# Side-chain swaps in a nanobody against a Cetobacterium nitroreductase

The target is a nitroreductase family protein from Cetobacterium.

Target sequence: MLNELLIKTRSHRTFDSTEIDIETLESLINAAHLGGSARNSQTLRYTLVSSQSLCHKIFPHTAWAGAIPWSPTLEEGPKAYILISTLKENLLSPITLGIDIGIACQNILLKATELGFGGCLIGAFNKLDVSKTLDLDMDTYNPQILVALGKPTDKVILTKGNIGNLKYHRDVEENVHYVPKLSLETLILKKF

Starting nanobody, numbered sequentially rather than by an antibody scheme: QVQLVESGGGLVQAGGSLRLSCAASGRTSGIFLMGWYRQAPGKQRELVAAISNGGGTDYGDFVKGRFTISRGNAKNTVYLQMNSLSVEDTAVYYCAAFVQTGEGGGGWDGEPEEYWGQGTQVTVSS

Folding the sequences together gives this model.
Amino acid sequence: MLNELLIKTRSHRTFDSTEIDIETLESLINAAHLGGSARNSQTLRYTLVSSQSLCHKIFPHTAWAGAIPWSPTLEEGPKAYILISTLKENLLSPITLGIDIGIACQNILLKATELGFGGCLIGAFNKLDVSKTLDLDMDTYNPQILVALGKPTDKVILTKGNIGNLKYHRDVEENVHYVPKLSLETLILKKF
Amino acid sequence: QVQLVESGGGLVQAGGSLRLSCAASGRTSGIFLMGWYRQAPGKQRELVAAISNGGGTDYGDFVKGRFTISRGNAKNTVYLQMNSLSVEDTAVYYCAAFVQTGEGGGGWDGEPEEYWGQGTQVTVSS
């Protein structure tokens, strides 16, 4: 059911050799497109990457560890990517564009999880070289974010967190990621 | 806040070899990618080779196995071994470092900061 899917849908950073075909990637875009957009503007555009040679060219241009000295190896890396771009002529504010991207990305990850895959959003990547590798017309489109995809091999465990203790950590040996979450009591400011 | 110092350029005859090196100093802890780019007169800067923290590599299509990027013991130094050079390889070669300012994987933020060296001239004579 939906709650189980929300629990299972995590940011995964290591993947096995299982590839994701183009038809599956297309179904992820259908899930993204069913999400709402500001003024129904539908300014997002998607580049689907199932080719392993292109995945290998993209991988070095991506960052994976912000707070820890760790990164997946190429073998552990994604087996597909989706590059999300927006039209340059789109006049959405940065906040509004960010909301549209967030809805699309979460729907992609939810659908991928339902299909037995998983993924991770990557904001820090070499946009110029990745866009050139994927033949993106950068006169027309602005690259925004990568969605890395594959069949996960790591585990992500939610733990009880509190203010002052929200930093995640990774047990590299066991390939487990621990993510503290605040209680609903902390998150809900008022009930009327 | 990252400084890059290239060395190893110069004049070489076609068919010859050169080894470029680049040392990064300063606030290097966030570097996730280092690489070599080149720019010939009248052309756009193009990727030659890049190496990530995890050891993954990428090469420009024109390299065709002739060049190899590698990382030194200190991880903040990269080398470009250039073999079977041709006149078409004549260009200014730039070292670049890309610094993570956000989460990366699992993150929604953090445009990378880019740092570039001054460039080193490689000239291949026929």
């Amino acid at each position: 059911m939906l709650n189980e899917l929300l629990i299972k849908t995590r940011s995964h950073r290591t993947f096995d050799s299982t590839e994701i075909d183009i038809e599956t990637l297309e179904s992820l875009i259908n899930a993204a497109h069913l999400g709402g957009s500001a003024r129904n503007s539908q300014t997002l555009r998607y580049t689907l990457v199932s080719s392993q040679s292109l995945c290998h060219k993209i991988f070095p241009h991506t960052a994976w560890a912000g707070a820890i000295p760790w990164s997946p190896t190429l073998e552990e890396g994604p087996k597909a990517y989706i590059l999300i771009s927006t039209l340059k002529e789109n006049l959405l504010s940065p906040i509004t564009l960010g909301i549209d991207i967030g809805i699309a990305c979460q729907n992609i990850l939810l659908k991928a999880t339902e299909l037995g895959f998983g993924g991770c959003l990557i904001g820090a990547f070499n946009k110029l070289d990745v866009s050139k590798t994927l033949d993106l017309d950068m006169d027309t489109y602005n690259p925004q974010i990568l969605v890395a995809l594959g069949k996960p091999t790591d585990k992500v465990i939610l733990t009880k967190g509190n203010i002052g203790n929200l930093k995640y950590h990774r047990d590299v040996e066991e390939n487990v990621h621990y993510v503290p979450k605040l209680s609903l009591e902390t998150l809900i400011l008022k009930k009327f | 806040q990252v400084q890059l110092v290239e060395s190893g350029g110069g004049l070489v005859q076609a068919g010859g070899s050169l080894r470029l090196s680049c040392a990064a100093s300063g606030r290097t802890s966030g570097i996730f990618l280092m690489g070599w780019y080149r720019q010939a007169p009248g052309k756009q800067r193009e990727l030659v080779a890049a190496i990530s923290n995890g050891g993954g590599t990428d090469y420009g299509d024109f390299v065709k196995g002739r060049f190899t990027i590698s990382r030194g013991n200190a991880k903040n130094t990269v080398y470009l071994q250039m073999n079977s050079l041709s006149v078409e390889d004549t260009a200014v070669y730039y070292c670049a470092a890309f610094v993570q300012t956000g989460e990366g994987g699992g993150g929604w933020d953090g445009e990378p900061e880019e740092y570039w060296g001054q460039g080193t001239q490689v000239t291949v004579s026929s």

All structures and outcomes here come from computed predictions, not from measurements of binding.

## L to Y at position 33

This mutant has lower predicted affinity than the starting design, our initial reference. In CDR1, binder L33 rests against target P60 and H61. Tyrosine keeps H61 and adds a hydrogen bond to target D129, but loses P60. The new bond may not repay the cost of taking a hydroxyl out of water.

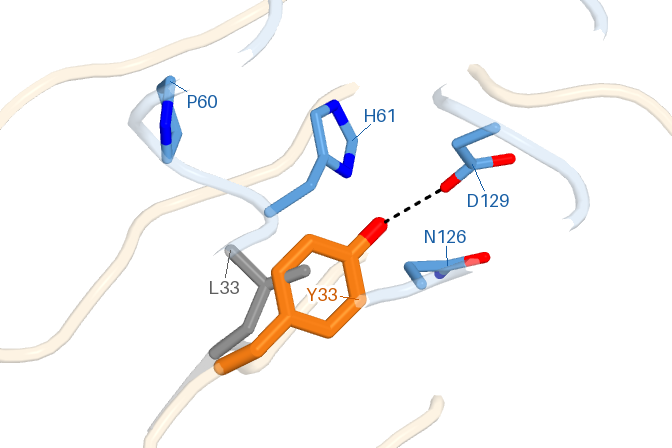
L to Y at position 33, with the old side chain gray, the new one orange, and target P60, H61, N126 and D129 blue. These views use one predicted model apiece and draw its polar contacts as dashes; the description keeps to bonds found in a majority of the models.

## D to Y at position 58

The prediction marks this swap as strongly affinity-reducing. Binder D58, in CDR2, makes a salt bridge to target K57 and a hydrogen bond to H61. The mutant cannot be placed reliably, plausibly because a bulky neutral ring cannot replace that charge pairing.

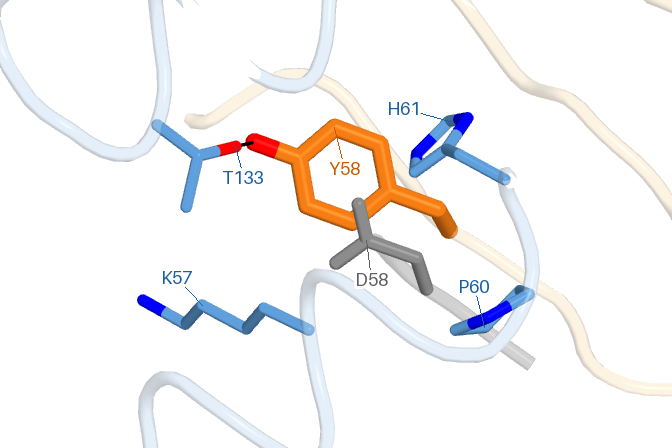
D to Y at position 58, beside target K57, P60, H61 and T133.

## Y to F at position 59

This swap reduces predicted affinity. Binder Y59, in CDR2, has a backbone hydrogen bond with target K57, and removing its hydroxyl leaves the binding mode uncertain. Phenylalanine has the same backbone, so that contact doesn't explain the loss.

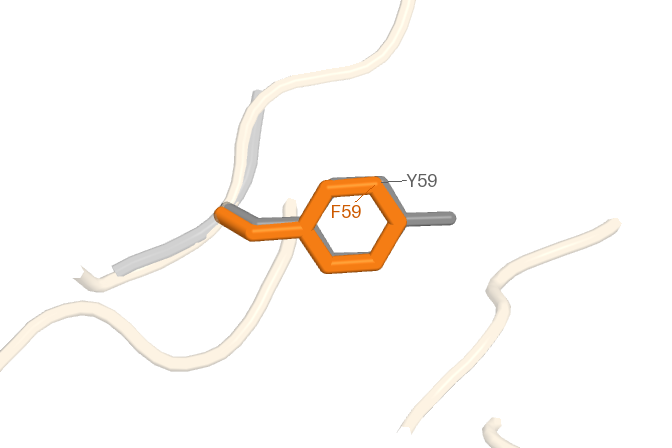
Y to F at position 59, laid onto the earlier design's pose, with no target residue near enough to draw.

## F to L at position 32

With leucine here, binding is expected to be much poorer. Binder F32, in CDR1, lies against target T62 and A63, whereas the mutant finds no convincing fit. Both side chains are hydrophobic, so the ring's size or flat shape probably matters.

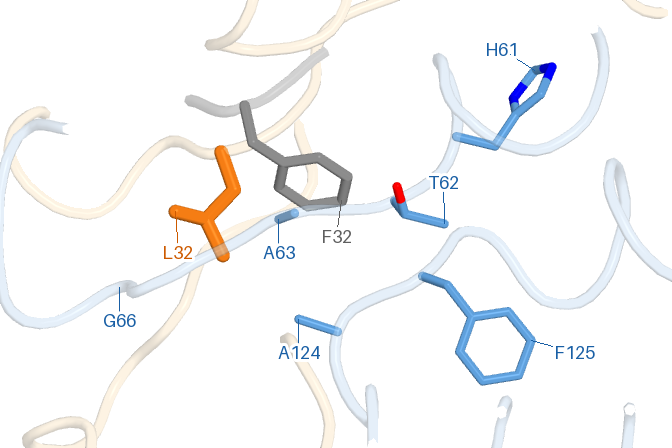
F to L at position 32, among target residues including T62, A63, A124 and F125.

## S to L at position 52

Predicted affinity is far lower than for the reference. The small S52 in the binder's CDR2 sits against target P60. With leucine there is no dependable model of the complex, which suggests limited room.

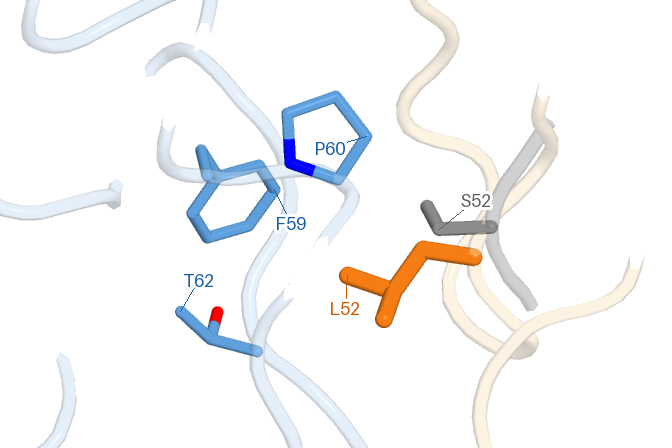
S to L at position 52, near target F59, P60 and T62.

## F to M at position 98

This swap is predicted to be affinity-enhancing, and the mutant becomes the reference. Both side chains at this CDR3 position touch target N126, while binder E103 gains a backbone-to-backbone hydrogen bond with target A65. Flexible methionine may fit beside N126 more easily than a rigid ring, letting the loop settle.

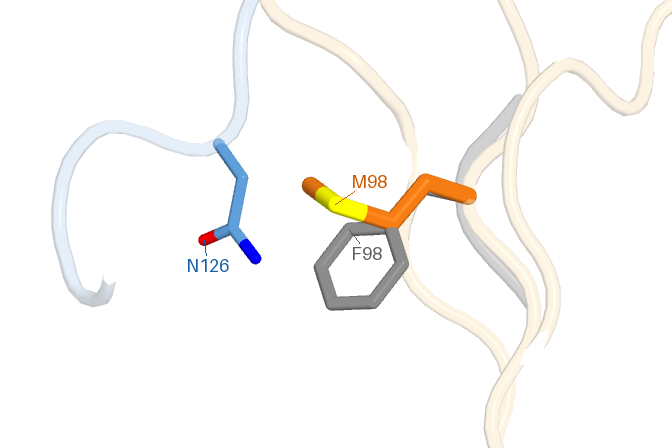
F to M at position 98, next to target N126.

## L to F at position 33

The swap enhances predicted affinity, so F33 joins M98 in the reference. Phenylalanine keeps target H61 but gives up P60. Binder G107 also loses its backbone bond to target L121, and binder P112 its contact with target F125. These losses don't explain the gain. The contrast with tyrosine hints that the hydroxyl is the liability, although that mutant also differs at position 98.

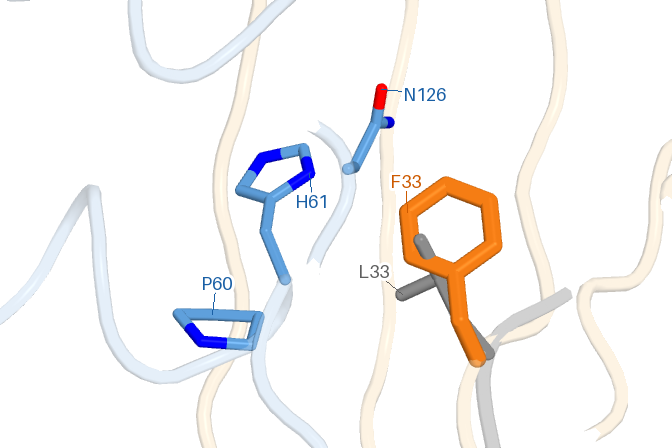
L to F at position 33, with target P60, H61 and N126.

## F to D at position 32

If aspartate replaces this ring, predicted binding is poorer. It trades target T62 for A65, keeps A63, and hydrogen-bonds to target S71 and the backbone of W64 and A65. The binder's CDR3 gains contacts too, but binder Y59 loses its bond to target K57, and binder E111 loses a salt bridge to target K127. The added polar bonds apparently cannot make up for the ring.

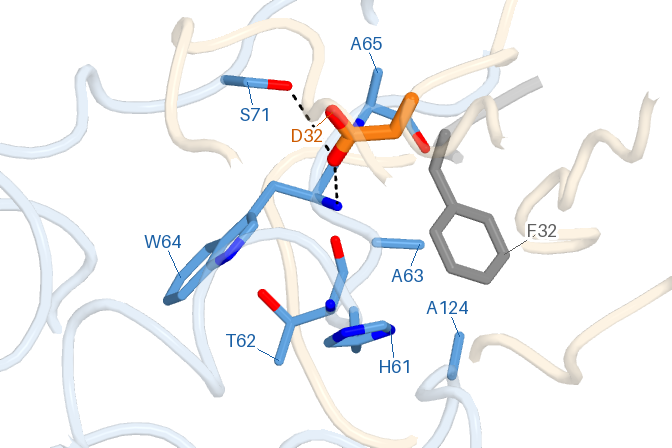
F to D at position 32, with target residues including T62, A63, W64, A65 and S71.

## P to A at position 112

Against the reference, computed affinity is far lower. Alanine touches target A124 just as this CDR3 proline does, but the binder shifts. New contacts appear, including a salt bridge from binder D109 to target R13, while binder D58 and Y59 lose contacts with target K57 and binder E111 parts from target K127. Proline's constrained backbone may be what holds the loop in register.

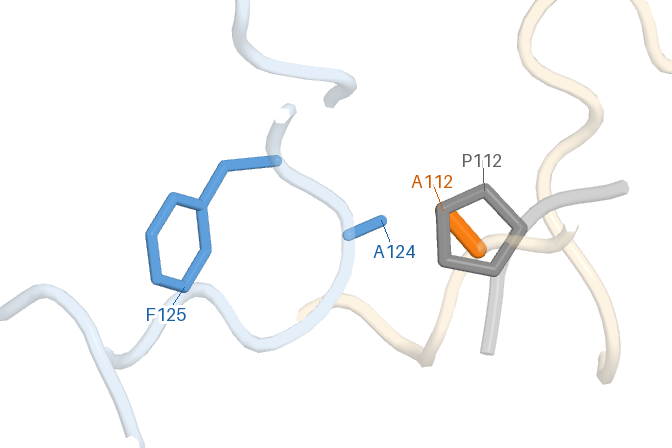
P to A at position 112, beside target A124 and F125.

## G to A at position 56, M to Y at position 98, P to A at position 112

Together these swaps are modelled as strongly affinity-reducing. In CDR2, binder A56 meets target P60, which glycine only grazes. Binder Y98 adds a hydrogen bond to target N126, and binder A112 keeps target A124, but the salt bridge to target K127 disappears again. Losing proline could account for much of the damage, given its effect alone.

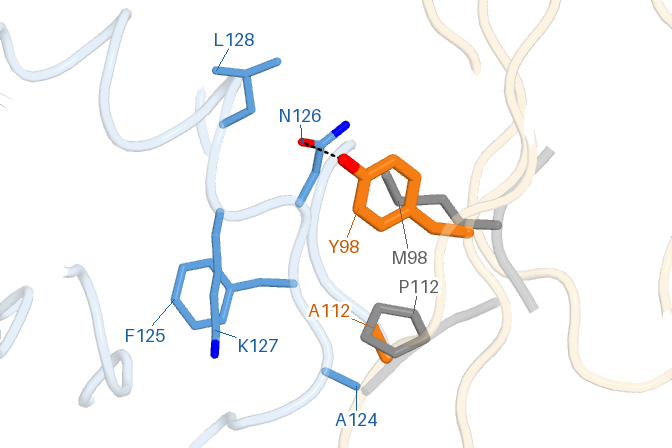
M to Y at position 98 and P to A at position 112, with target A124 through L128.

## M to Y at position 98

On its own, this swap reduces predicted affinity. Tyrosine preserves methionine's contact with target N126 and adds a hydrogen bond to it. Methionine has now beaten both phenylalanine and tyrosine, suggesting that a slim, adaptable chain is worth more here than that bond.

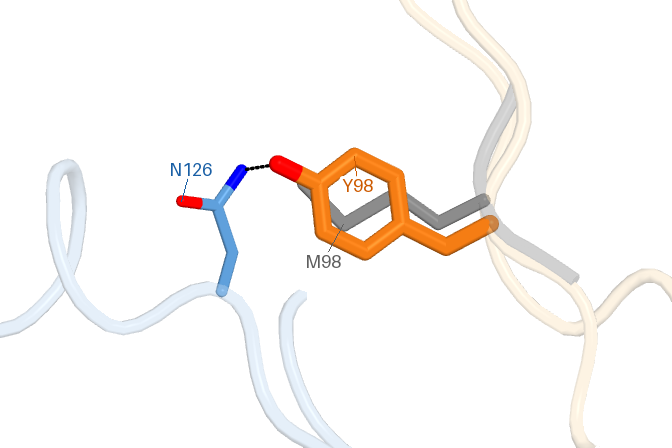
M to Y at position 98, against target N126.

## S to W at position 52

With tryptophan here, expected binding is much poorer. Serine's contact with target P60 gives way to a complex with no trustworthy arrangement. As with leucine, crowding is the likely cause.

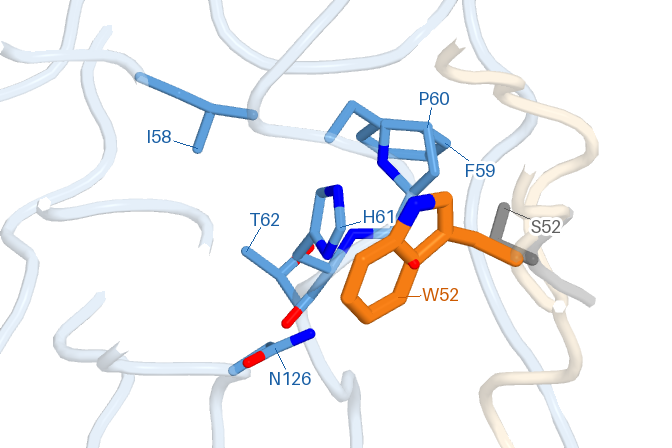
S to W at position 52, laid onto the earlier design's pose, near target I58 through T62 and N126.

## P to R at position 112

This mutant's predicted affinity falls far below the reference's. Arginine keeps target A124 and bonds to the backbone of F125, but brings its positive charge close to target K127. The binder shifts, losing the K127 salt bridge and contacts with target K57. Repulsion may contribute, though neutral alanine causes the same losses, which points to the missing proline.

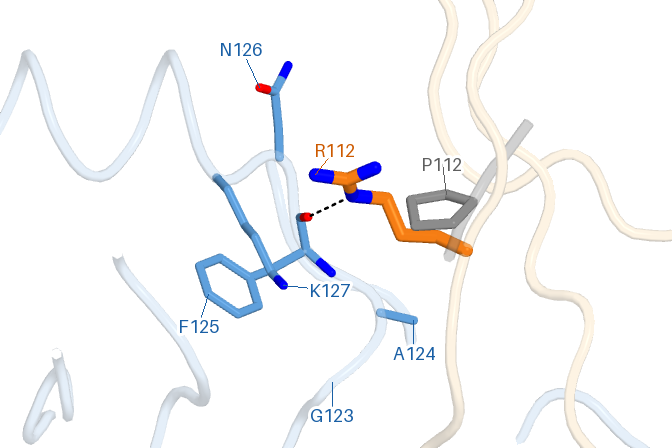
P to R at position 112, alongside target G123 through K127.

## G to Y at position 106

This swap comes out affinity-neutral in the prediction, so the reference keeps glycine. Binder G106, in CDR3, only brushes target R13, C120 and L121. Tyrosine settles against L121, while binder W108 leaves that residue for target I101. One aromatic seems to take over the other's job without net benefit.

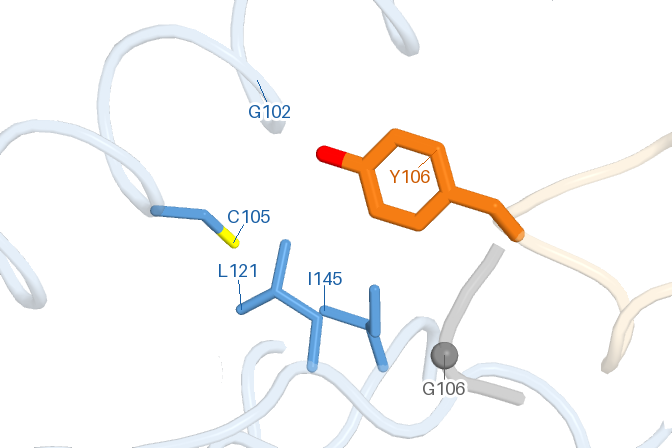
G to Y at position 106, with the old binder laid onto the new pose, near target G102, C105, L121 and I145.

## P to G at position 112

Glycine sharply reduces predicted affinity. Where proline rests on target A124, glycine hardly reaches G123 or A124. The binder again shifts and loses contacts with target K57 and K127. Small, charged and flexible replacements all fare badly, supporting a structural role for proline.

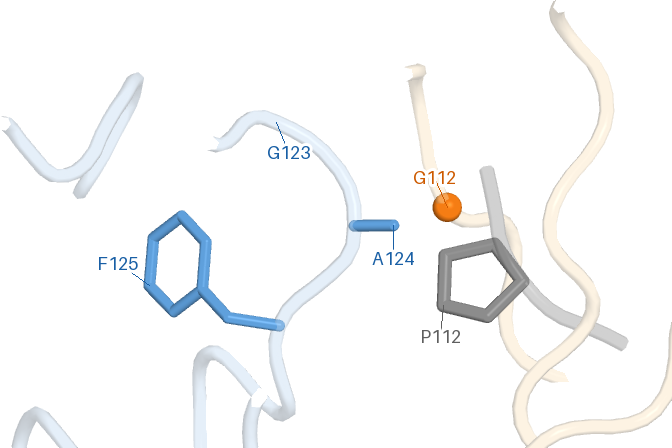
P to G at position 112, by target G123, A124 and F125.

## G to A at position 56, M to Y at position 98, W to Y at position 108

If these swaps are combined, binding is expected to be poorer. Binder A56 reaches target F59 and P60, and binder Y98 bonds to target N126. In CDR3, however, binder Y108 makes no lasting contact, whereas tryptophan leans on target L121. Since Y98 is already unfavorable alone, the cost of the smaller ring at 108 remains unclear.

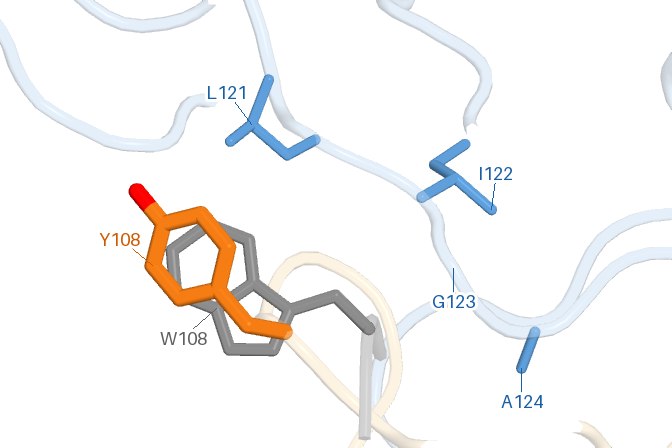
W to Y at position 108, near target L121, I122, G123 and A124.

## M to Y at position 98, Q to R at position 100, W to Y at position 108

Modelled affinity is far lower than the reference's. Binder Y98 touches target N126 without the hydrogen bond. At CDR3 position 100, arginine exchanges glutamine's contact with target A63 for G66 and A124, while binder Y108 meets target I145 instead of L121. Three changes in one loop may disturb its fit, but their shares of the loss can't be separated.

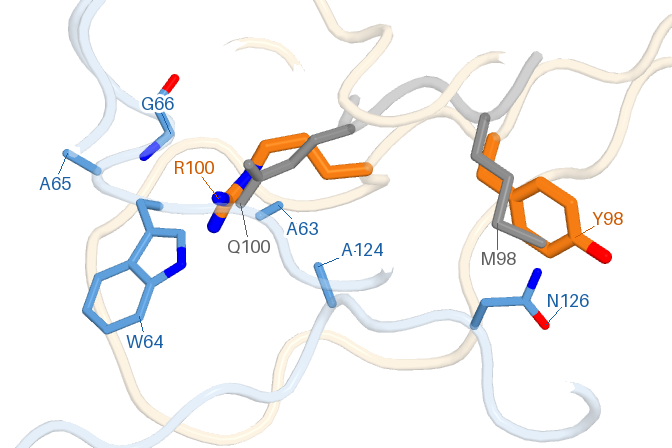
Q to R at position 100 and M to Y at position 98, with target A63 through G66, A124 and N126.

## F to L at position 33, G to A at position 56, Q to R at position 100

This combination is predicted to be affinity-enhancing and becomes the reference. The restored binder L33 keeps target H61 and adds N126. Binder A56 fits against target F59 and P60, its methyl group plausibly filling space that glycine leaves empty. Binder R100 contacts target G66 in place of A63. None of these swaps is tested alone on this background, so the credit belongs to the set.

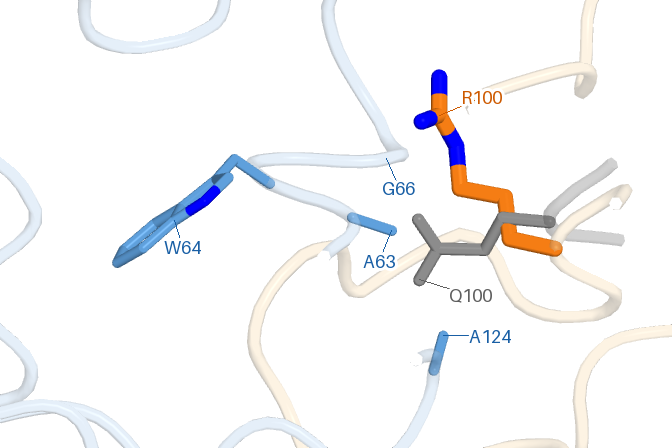
Q to R at position 100, near target A63, W64, G66 and A124.

## What this target wants from a binder

That last mutant is the best overall, with far better predicted binding than the start. It carries G to A at position 56, F to M at position 98 and Q to R at position 100, with position 33 back at leucine.

Final sequence: QVQLVESGGGLVQAGGSLRLSCAASGRTSGIFLMGWYRQAPGKQRELVAAISNGGATDYGDFVKGRFTISRGNAKNTVYLQMNSLSVEDTAVYYCAAMVRTGEGGGGWDGEPEEYWGQGTQVTVSS

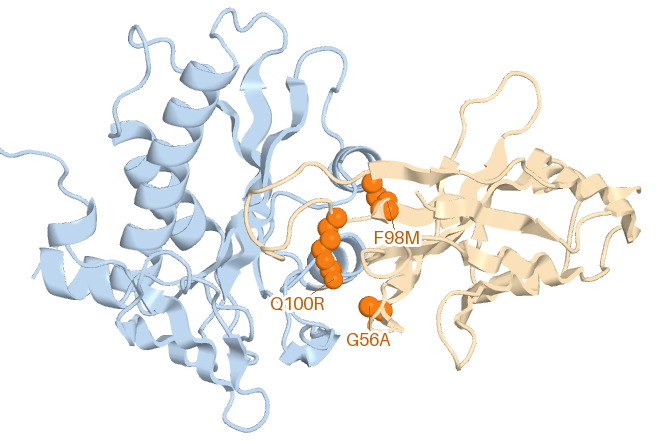
The whole final complex, with the target pale blue, the binder pale orange and side chains that differ from the start as orange spheres.

Along the target's K57 to A63 stretch, the predictions favor a binder with phenylalanine at 32, a hydrophobic leucine or phenylalanine at 33, a small serine at 52, aspartate at 58 to pair with target K57, and tyrosine at 59. Binder A56 and R100 are supported only as part of a combination.

Along the target's L121 to K127 stretch, they favor flexible methionine at binder position 98 and proline at 112, which appears to preserve the salt bridge from binder E111 to target K127. Binder W108, lying on target L121 and I145, is worth keeping on less direct evidence. The binder's framework Y37 and CDR3 backbone also supply hydrogen bonds, though Y37 is never varied.

The predictions argue against bulk at binder position 52, rings at 98, and replacing F32, D58 or P112. They also give little reason to chase hydrogen bonds for their own sake: binder Y33, D32 and Y98 all add them, and all lower predicted affinity.